# Side-chain changes in a minibinder against Paraliobacillus thioredoxin

Target, thioredoxin from Paraliobacillus: MVPIVKDNLPVADELGAMTFIHSPFCGTCHLARQILVKIEEEAGKNLFNEMNAALFPAFMQNKKIESVPCLFTISMNGEEQRIYSFEKMAQLSSALTHNG

Starting binder, 81 residues: NPPPEEDFSEEQREALDELIARILEASSISEAVRLLRNLLRFSHGRRRILTYVRRLLRSMPGNEKAEVLARAAEEMLRELQ

The two are predicted to dock like this:
């Protein structure tokens, strides 16, 4: 995963961006991370940004992030999606491992 | 009492250190408070986090921003009651 920091924050707003939103004080975020890392391992490349929710309050508010873990995605059409379900995160594997 | 760092994982301590740095760099007290409240919104163990943050901020004597923020953390602890 590619870490989001202050200097690269605009990367999380790009079309096609997929950002794993987490907190080190979140008990289930490790499980979500494992799911997404497996997808990257199968694809053989980085696919996701990772963002610490605590460090980006404006992003959390503007993108209406309700909880962590969250996979926040922007489609090529600019449509936003907030995925909180581990099942839906795992279902991304077939689409992403074929396309990158 | 064990040292506060032993109560958190290495990842958690790194995140708290980064948060403290961001809080001290914030352009205003209101911005610093927003950062802390945002952390708590997405966190388990809010009392533990606030106790640690307050203790760390109080360890900076003569820093006016840290003193104000330590009082804000204390108020947030009272709100958790």
């Amino acid at each position: 995963m590619v870490p989001i920091v202050k200097d690269n924050l605009p990367v999380a707003d790009e079309l096609g961006a997929m950002t794993f939103i987490h907190s080190p004080f979140c008990g289930t975020c490790h499980l979500a991370r494992q799911i997404l890392v497996k997808i990257e391992e199968e694809a053989g490349k980085n696919l996701f940004n990772e963002m610490n929710a605590a460090l980006f309050p404006a992003f959390m508010q503007n993108k209406k992030i309700e909880s962590v873990p969250c996979l926040f995605t922007i489609s090529m059409n600019g449509e936003e999606q907030r995925i909180y379900s581990f099942e839906k995160m795992a279902q991304l594997s077939s689409a992403l491992t074929h396309n990158g | 009492n064990p040292p506060p760092e032993e109560d958190f994982s290495e990842e958690q301590r790194e995140a708290l250190d980064e948060l403290i740095a961001r809080i001290l760099e914030a352009s205003s007290i209101s911005e610093a408070v927003r950062l802390l409240r945002n952390l708590l919104r997405f966190s388990h163990g809010r009392r533990r986090i606030l106790t640690y943050v307050r203790r760390l901020l109080r360890s900076m004597p003569g820093n006016e921003k840290a003193e104000v923020l330590a009082r804000a953390a204390e108020e947030m602890l009272r709100e958790l009651q």

The site comprised two target loop segments, Ser23 to Gly27 and Ile65 to Val68, and a mostly helical stretch from Ala53 to Met60. The binder faced it mainly with its first two helices and their adjoining loops. All structures and binding effects here were computed, not measured.

Each variant carried two changes to the binder and was compared with the parent, the best design up to that point.

## p.Phe8Ile and p.Asn38Val

This pair was predicted to underperform the parent. Binder Phe8 had rested against target Phe25, which isoleucine no longer steadily reached. On helix 2, Asn38 had hydrogen-bonded to the backbone of target Ala53 and Ala54; valine offered only nonpolar contact with Ala54 and Pro57. Either loss could have mattered.

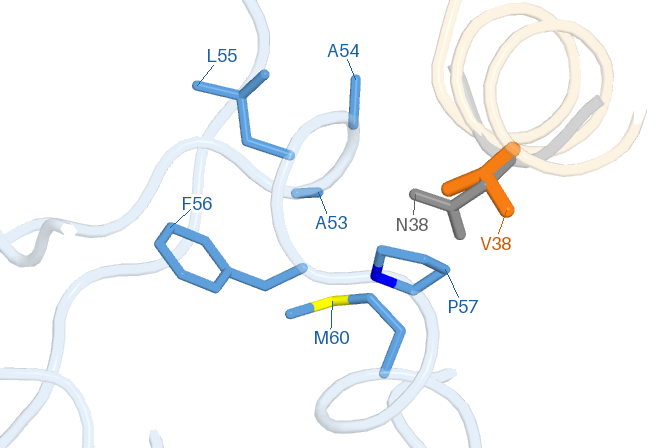
The p.Asn38Val change near target Ala53, Ala54 and Pro57, with the old side chain gray, the new one orange and target residues blue. These views use one predicted model apiece and draw its polar contacts as dashes; only those that persist from model to model count as bonds in the text.

## p.Leu16Phe and p.Phe42Leu

With these changes in place, predicted binding fell far below the parent's, and no reliable complex emerged. Binder Leu16 had touched target Phe25. Binder Phe42, on helix 2, had lain against target Ala53, Met60, Ser67 and Val68, a largely nonpolar patch that leucine perhaps could not fill.

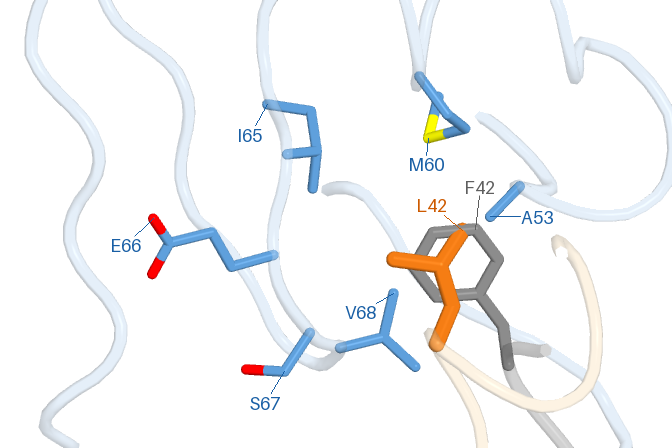
The p.Phe42Leu change beside target Ala53, Met60 and Val68.

## p.Gln12Met and p.Phe42His

Once these changes were made, binding was expected to drop sharply. The binder's placement became uncertain. Methionine could not reproduce the hydrogen bond from binder Gln12 to the target Pro24 backbone, and histidine put a smaller, polar ring where Phe42 had been.

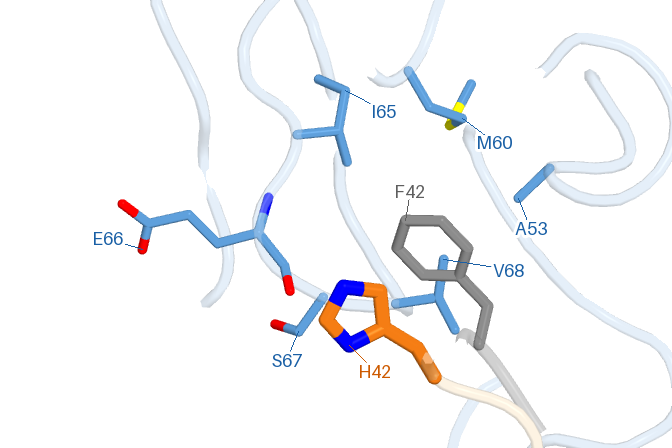
The p.Phe42His change near target Ala53, Met60 and Val68, with the variant superimposed on the parent's pose.

## p.Arg22Gln and p.Phe42His

For the complex, this was a predicted affinity-reducing pair. Binder His42 touched only target Ser67, leaving the nonpolar patch. On helix 1, Gln22 met target Pro57 but lacked arginine's hydrogen bond to the Leu55 backbone. A pose survived here, so histidine alone did not explain the previous variant's larger loss.

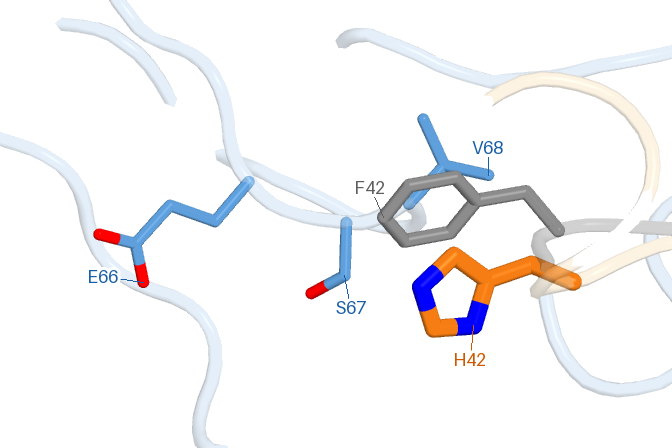
The p.Phe42His change near target Glu66, Ser67 and Val68, with the parent superimposed on the new pose.

## p.Arg41Lys and p.Phe42Gln

When these were introduced, predicted binding declined steeply, with no dependable pose. Binder Arg41 had hydrogen-bonded to the target Ile65 backbone, which lysine could in principle also do. Polar glutamine in place of Phe42 seemed the harsher substitution.

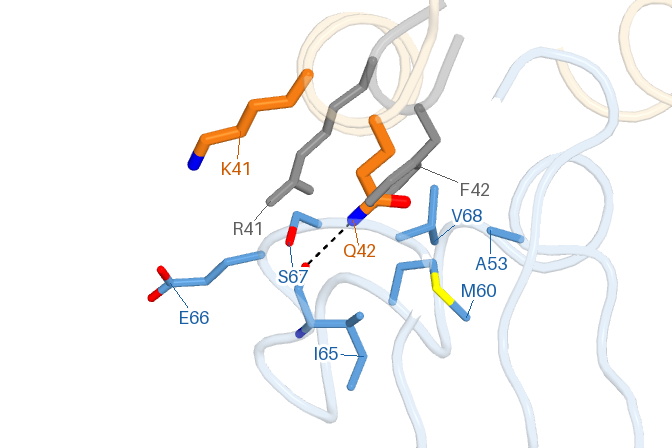
The p.Arg41Lys and p.Phe42Gln changes near target Met60, Ile65 and Val68.

## p.Leu19Glu and p.Phe42Met

This set was predicted to trail the parent by far, and its docking was unresolved. Binder Leu19 had made no stable target contact, though a charge there might have disturbed helix packing. Methionine kept position 42 hydrophobic but lacked the flat, rigid ring.

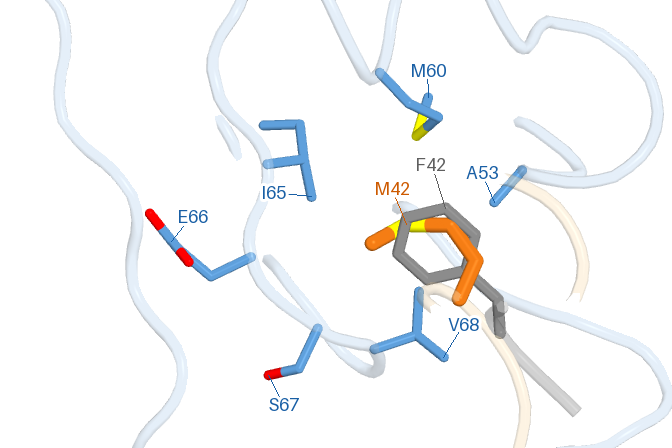
The p.Phe42Met change beside target Ala53, Met60 and Val68.

## p.Asn38His and p.Ile49Met

With this pair, the binder was modelled as binding much more weakly. Its His38 kept the hydrogen bond to target Ala53, lost the one to Ala54 and reached Met60. On helix 3, Met49 touched target Phe25 as isoleucine had. These modest shifts did not explain so large a loss.

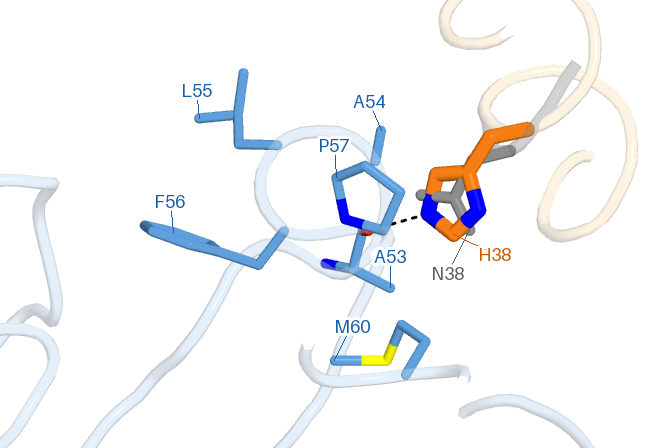
The p.Asn38His change near target Ala53, Ala54, Pro57 and Met60.

## p.Gln12Leu and p.Phe42Leu

After these changes, binding was expected to decrease greatly. No convincing complex formed. Binder Leu12 could not supply glutamine's hydrogen bond to target Pro24, and Leu42 had now accompanied a large loss with two different partners, suggesting that the ring mattered.

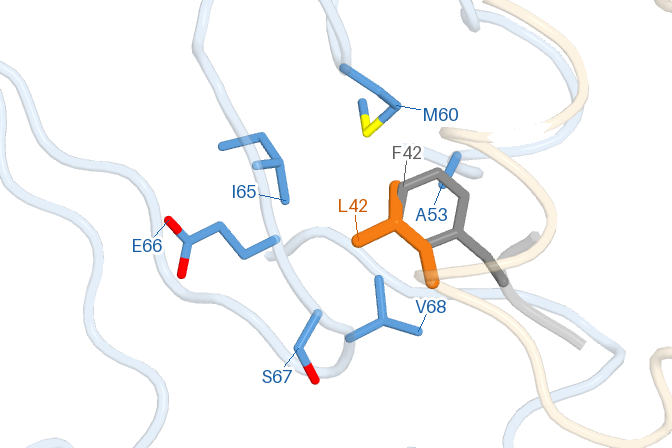
The p.Phe42Leu change near target Met60, Ser67 and Val68.

## p.Glu18Ile and p.Leu39Arg

This pair was computed to be strongly affinity-reducing and left the pose undefined. Binder Glu18 had leaned on target Leu55, while Leu39, on helix 2, had contacted target Phe25 and Ala54. A long, charged arginine probably suited those nonpolar neighbors poorly.

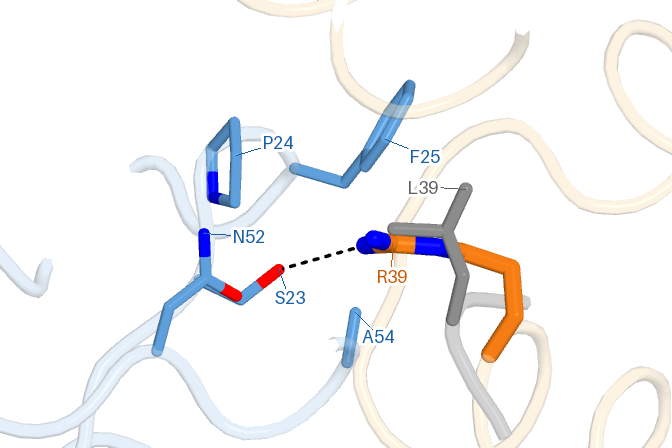
The p.Leu39Arg change beside target Phe25 and Ala54.

## p.Asn38Gln and p.Arg41Gln

When both glutamines went in, predicted binding declined. Binder Gln38 touched target Ala54, Pro57 and Met60 but made neither of asparagine's hydrogen bonds, and Gln41 lost hold of target Ile65. One seemed too long for its backbone partners, the other too short.

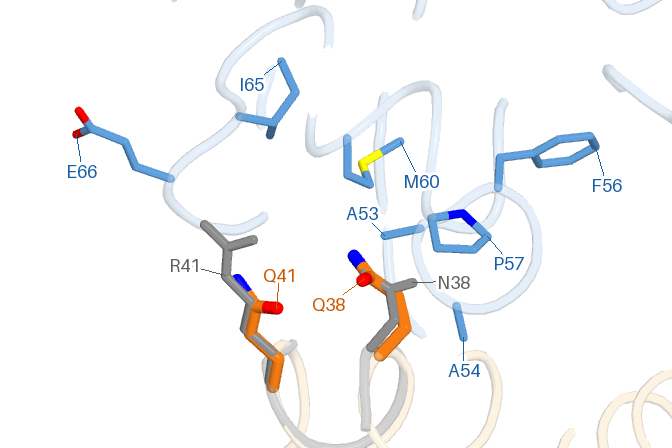
The p.Asn38Gln and p.Arg41Gln changes near target Ala53, Ala54 and Ile65.

## p.Leu35Ile and p.Arg41Lys

This set was predicted to outperform the parent. Binder Lys41 kept the hydrogen bond to target Ile65 and added contact with Glu66, plausibly helped by their opposite charges. Binder Ile35 only grazed target Pro57, which leucine had contacted more fully. Elsewhere, binder Ala15 gained contact with target Phe25, and Asn38 lost its bond to target Ala54. Neither change could be credited alone, and both were carried forward.

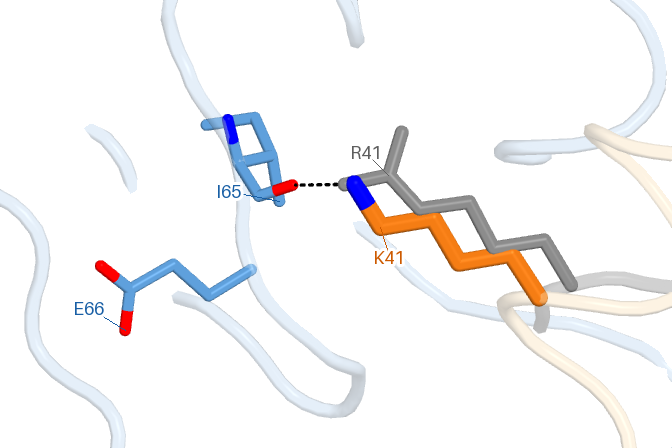
The p.Arg41Lys change beside target Ile65 and Glu66.

## p.Asn38Phe and p.Ser59Glu

With these in place, the binder was predicted to fall well short of the new parent. Its Phe38 reached target Pro57 and Met60 but gave up the Ala53 hydrogen bond. The bonds from binder Lys41 to target Ile65 and from the Phe42 backbone to target Ser23 also vanished, as though the ring had displaced helix 2. Neither residue at binder position 59 steadily touched the target.

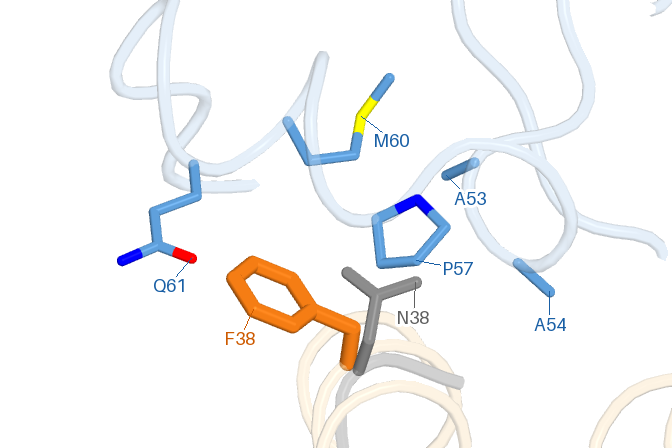
The p.Asn38Phe change near target Ala53, Pro57 and Met60.

## p.Glu18Leu and p.Asn38Gln

Once this pair was included, binding was expected to weaken markedly. Binder Leu18 scarcely reached target Leu55, so greater hydrophobicity brought no better packing. Binder Gln38 retained contact with target Pro57 but again missed the Ala53 backbone.

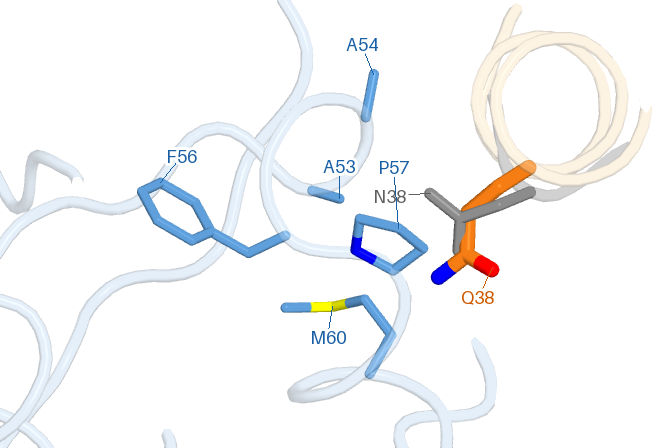
The p.Asn38Gln change near target Ala53 and Pro57.

## p.Glu11Asp and p.Leu39Lys

These changes were predicted to reduce affinity severely, and the binder could not be placed reliably. Aspartate shortened binder residue 11, which had touched target Pro24. Lysine at 39, like arginine earlier, presumably brought an unwelcome charge toward target Phe25 and Ala54.

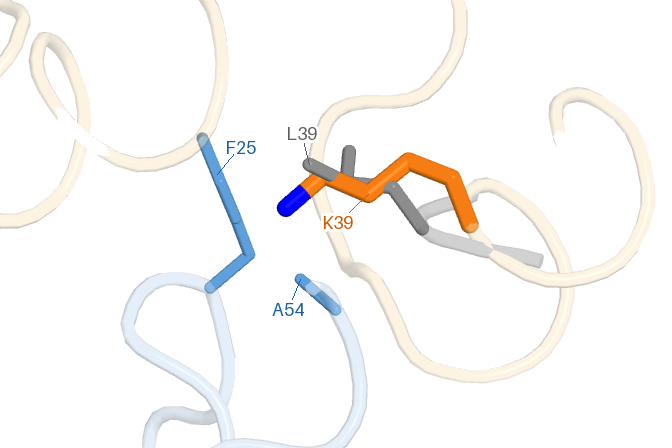
The p.Leu39Lys change beside target Phe25 and Ala54.

## p.Arg22Ala and p.Asn38Tyr

When these entered the parent, modelled binding declined. Binder Ala22 lost the hydrogen bond to target Leu55 and most of that contact. Binder Tyr38 traded the target Ala53 bond for contact with Met60 and, as with phenylalanine, the bond from binder Lys41 to target Ile65 disappeared.

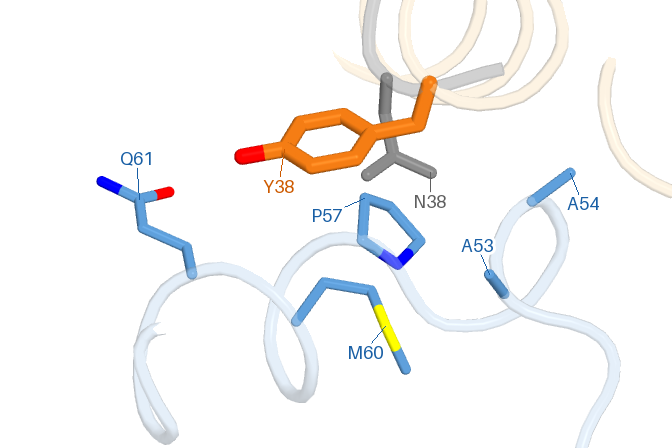
The p.Asn38Tyr change near target Ala53, Pro57 and Met60.

## p.Leu16Gln and p.Leu39Pro

This pair stood far below the parent in predicted binding and gave no trustworthy pose. It removed two binder leucines from around target Phe25. Glutamine was polar, and proline, lacking a backbone NH, probably distorted helix 2.

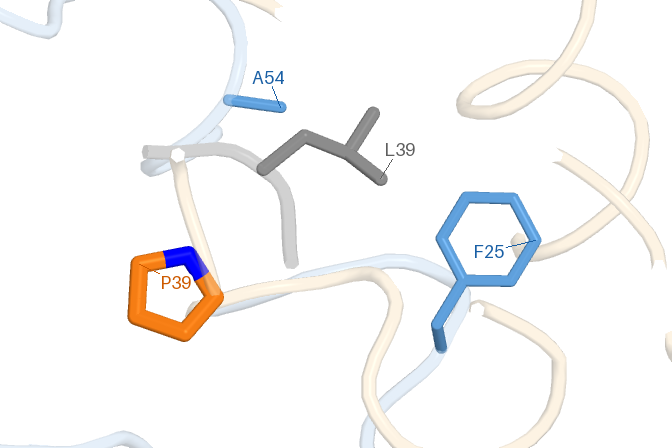
The p.Leu39Pro change near target Phe25 and Ala54, with the variant superimposed on the parent's pose.

## p.His44Asp and p.Met60Arg

With these changes, the binder was predicted to outbind the parent. In the loop after helix 2, Asp44 kept the parent histidine's backbone-to-backbone hydrogen bond with target Phe25 and its bond to the Gly27 backbone. The binder's own residue 60 made no lasting target contact before or after. The contacts therefore did not explain the gain. Both changes were carried forward.

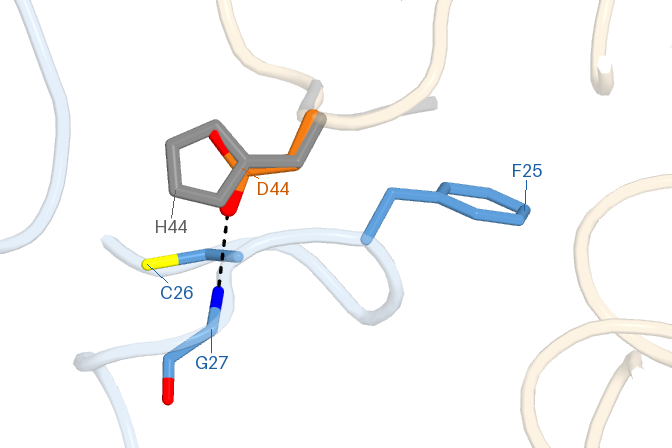
The p.His44Asp change beside target Phe25, Cys26 and Gly27.

## p.Leu39Thr and p.Ile49Val

After these substitutions, binding was expected to decrease. Binder Thr39 still touched target Phe25 and Ala54, and Val49 still touched Phe25, but the smaller side chains probably fitted less snugly. Binder Asn38 regained its bond to target Ala54, while Lys41 lost both Ile65 and Glu66.

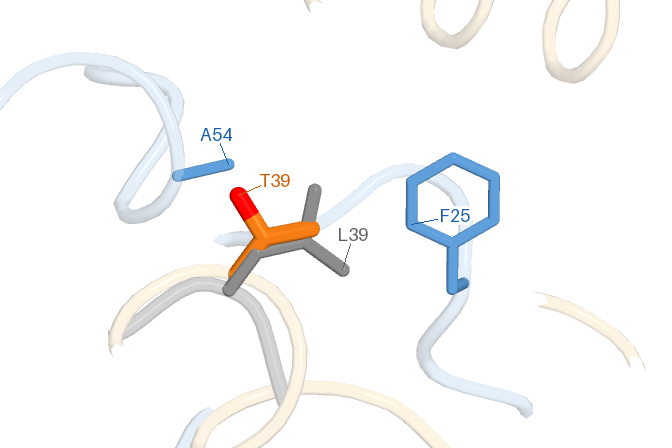
The p.Leu39Thr change beside target Phe25 and Ala54.

## The final design

The best design combined p.Leu35Ile, p.Arg41Lys, p.His44Asp and p.Met60Arg. It was predicted to bind far better than the starting binder, with a confidently modelled interface.

Final sequence: NPPPEEDFSEEQREALDELIARILEASSISEAVRILRNLLKFSDGRRRILTYVRRLLRSRPGNEKAEVLARAAEEMLRELQ

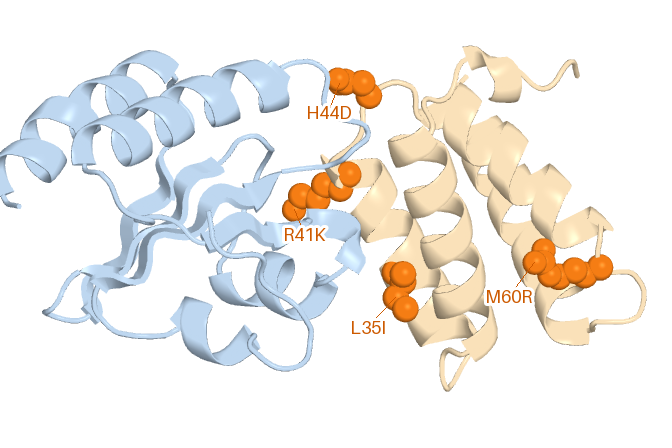
The final complex, with the target pale blue, the binder pale orange and side chains that differ from the start as orange spheres.

## What this target wants from a binder

Because changes came in pairs, single-position preferences remained inferences. The predictions favored two hydrophobic anchors. One was binder Phe42 against target Ala53, Met60, Ile65, Ser67 and Val68; every variant with leucine, methionine, histidine or glutamine there fared worse. The other was a largely nonpolar cradle for target Phe25, including binder Phe8, Ala15, Leu16, Leu39 and Ile49. At position 39, leucine was favored over charged residues, proline and threonine.

Around these anchors, the predictions favored polar groups placed to meet the target's backbone: binder Gln12 to Pro24, Arg22 to Leu55, Asn38 to Ala53, Lys41 to Ile65, and Asp44 to Phe25 and Gly27. Position 41 appeared to suit a long, positive side chain, and position 38 a short amide, since every replacement there accompanied weaker predicted binding. The moves to avoid were shrinking the anchors, making them polar, and trading backbone hydrogen bonds for extra bulk.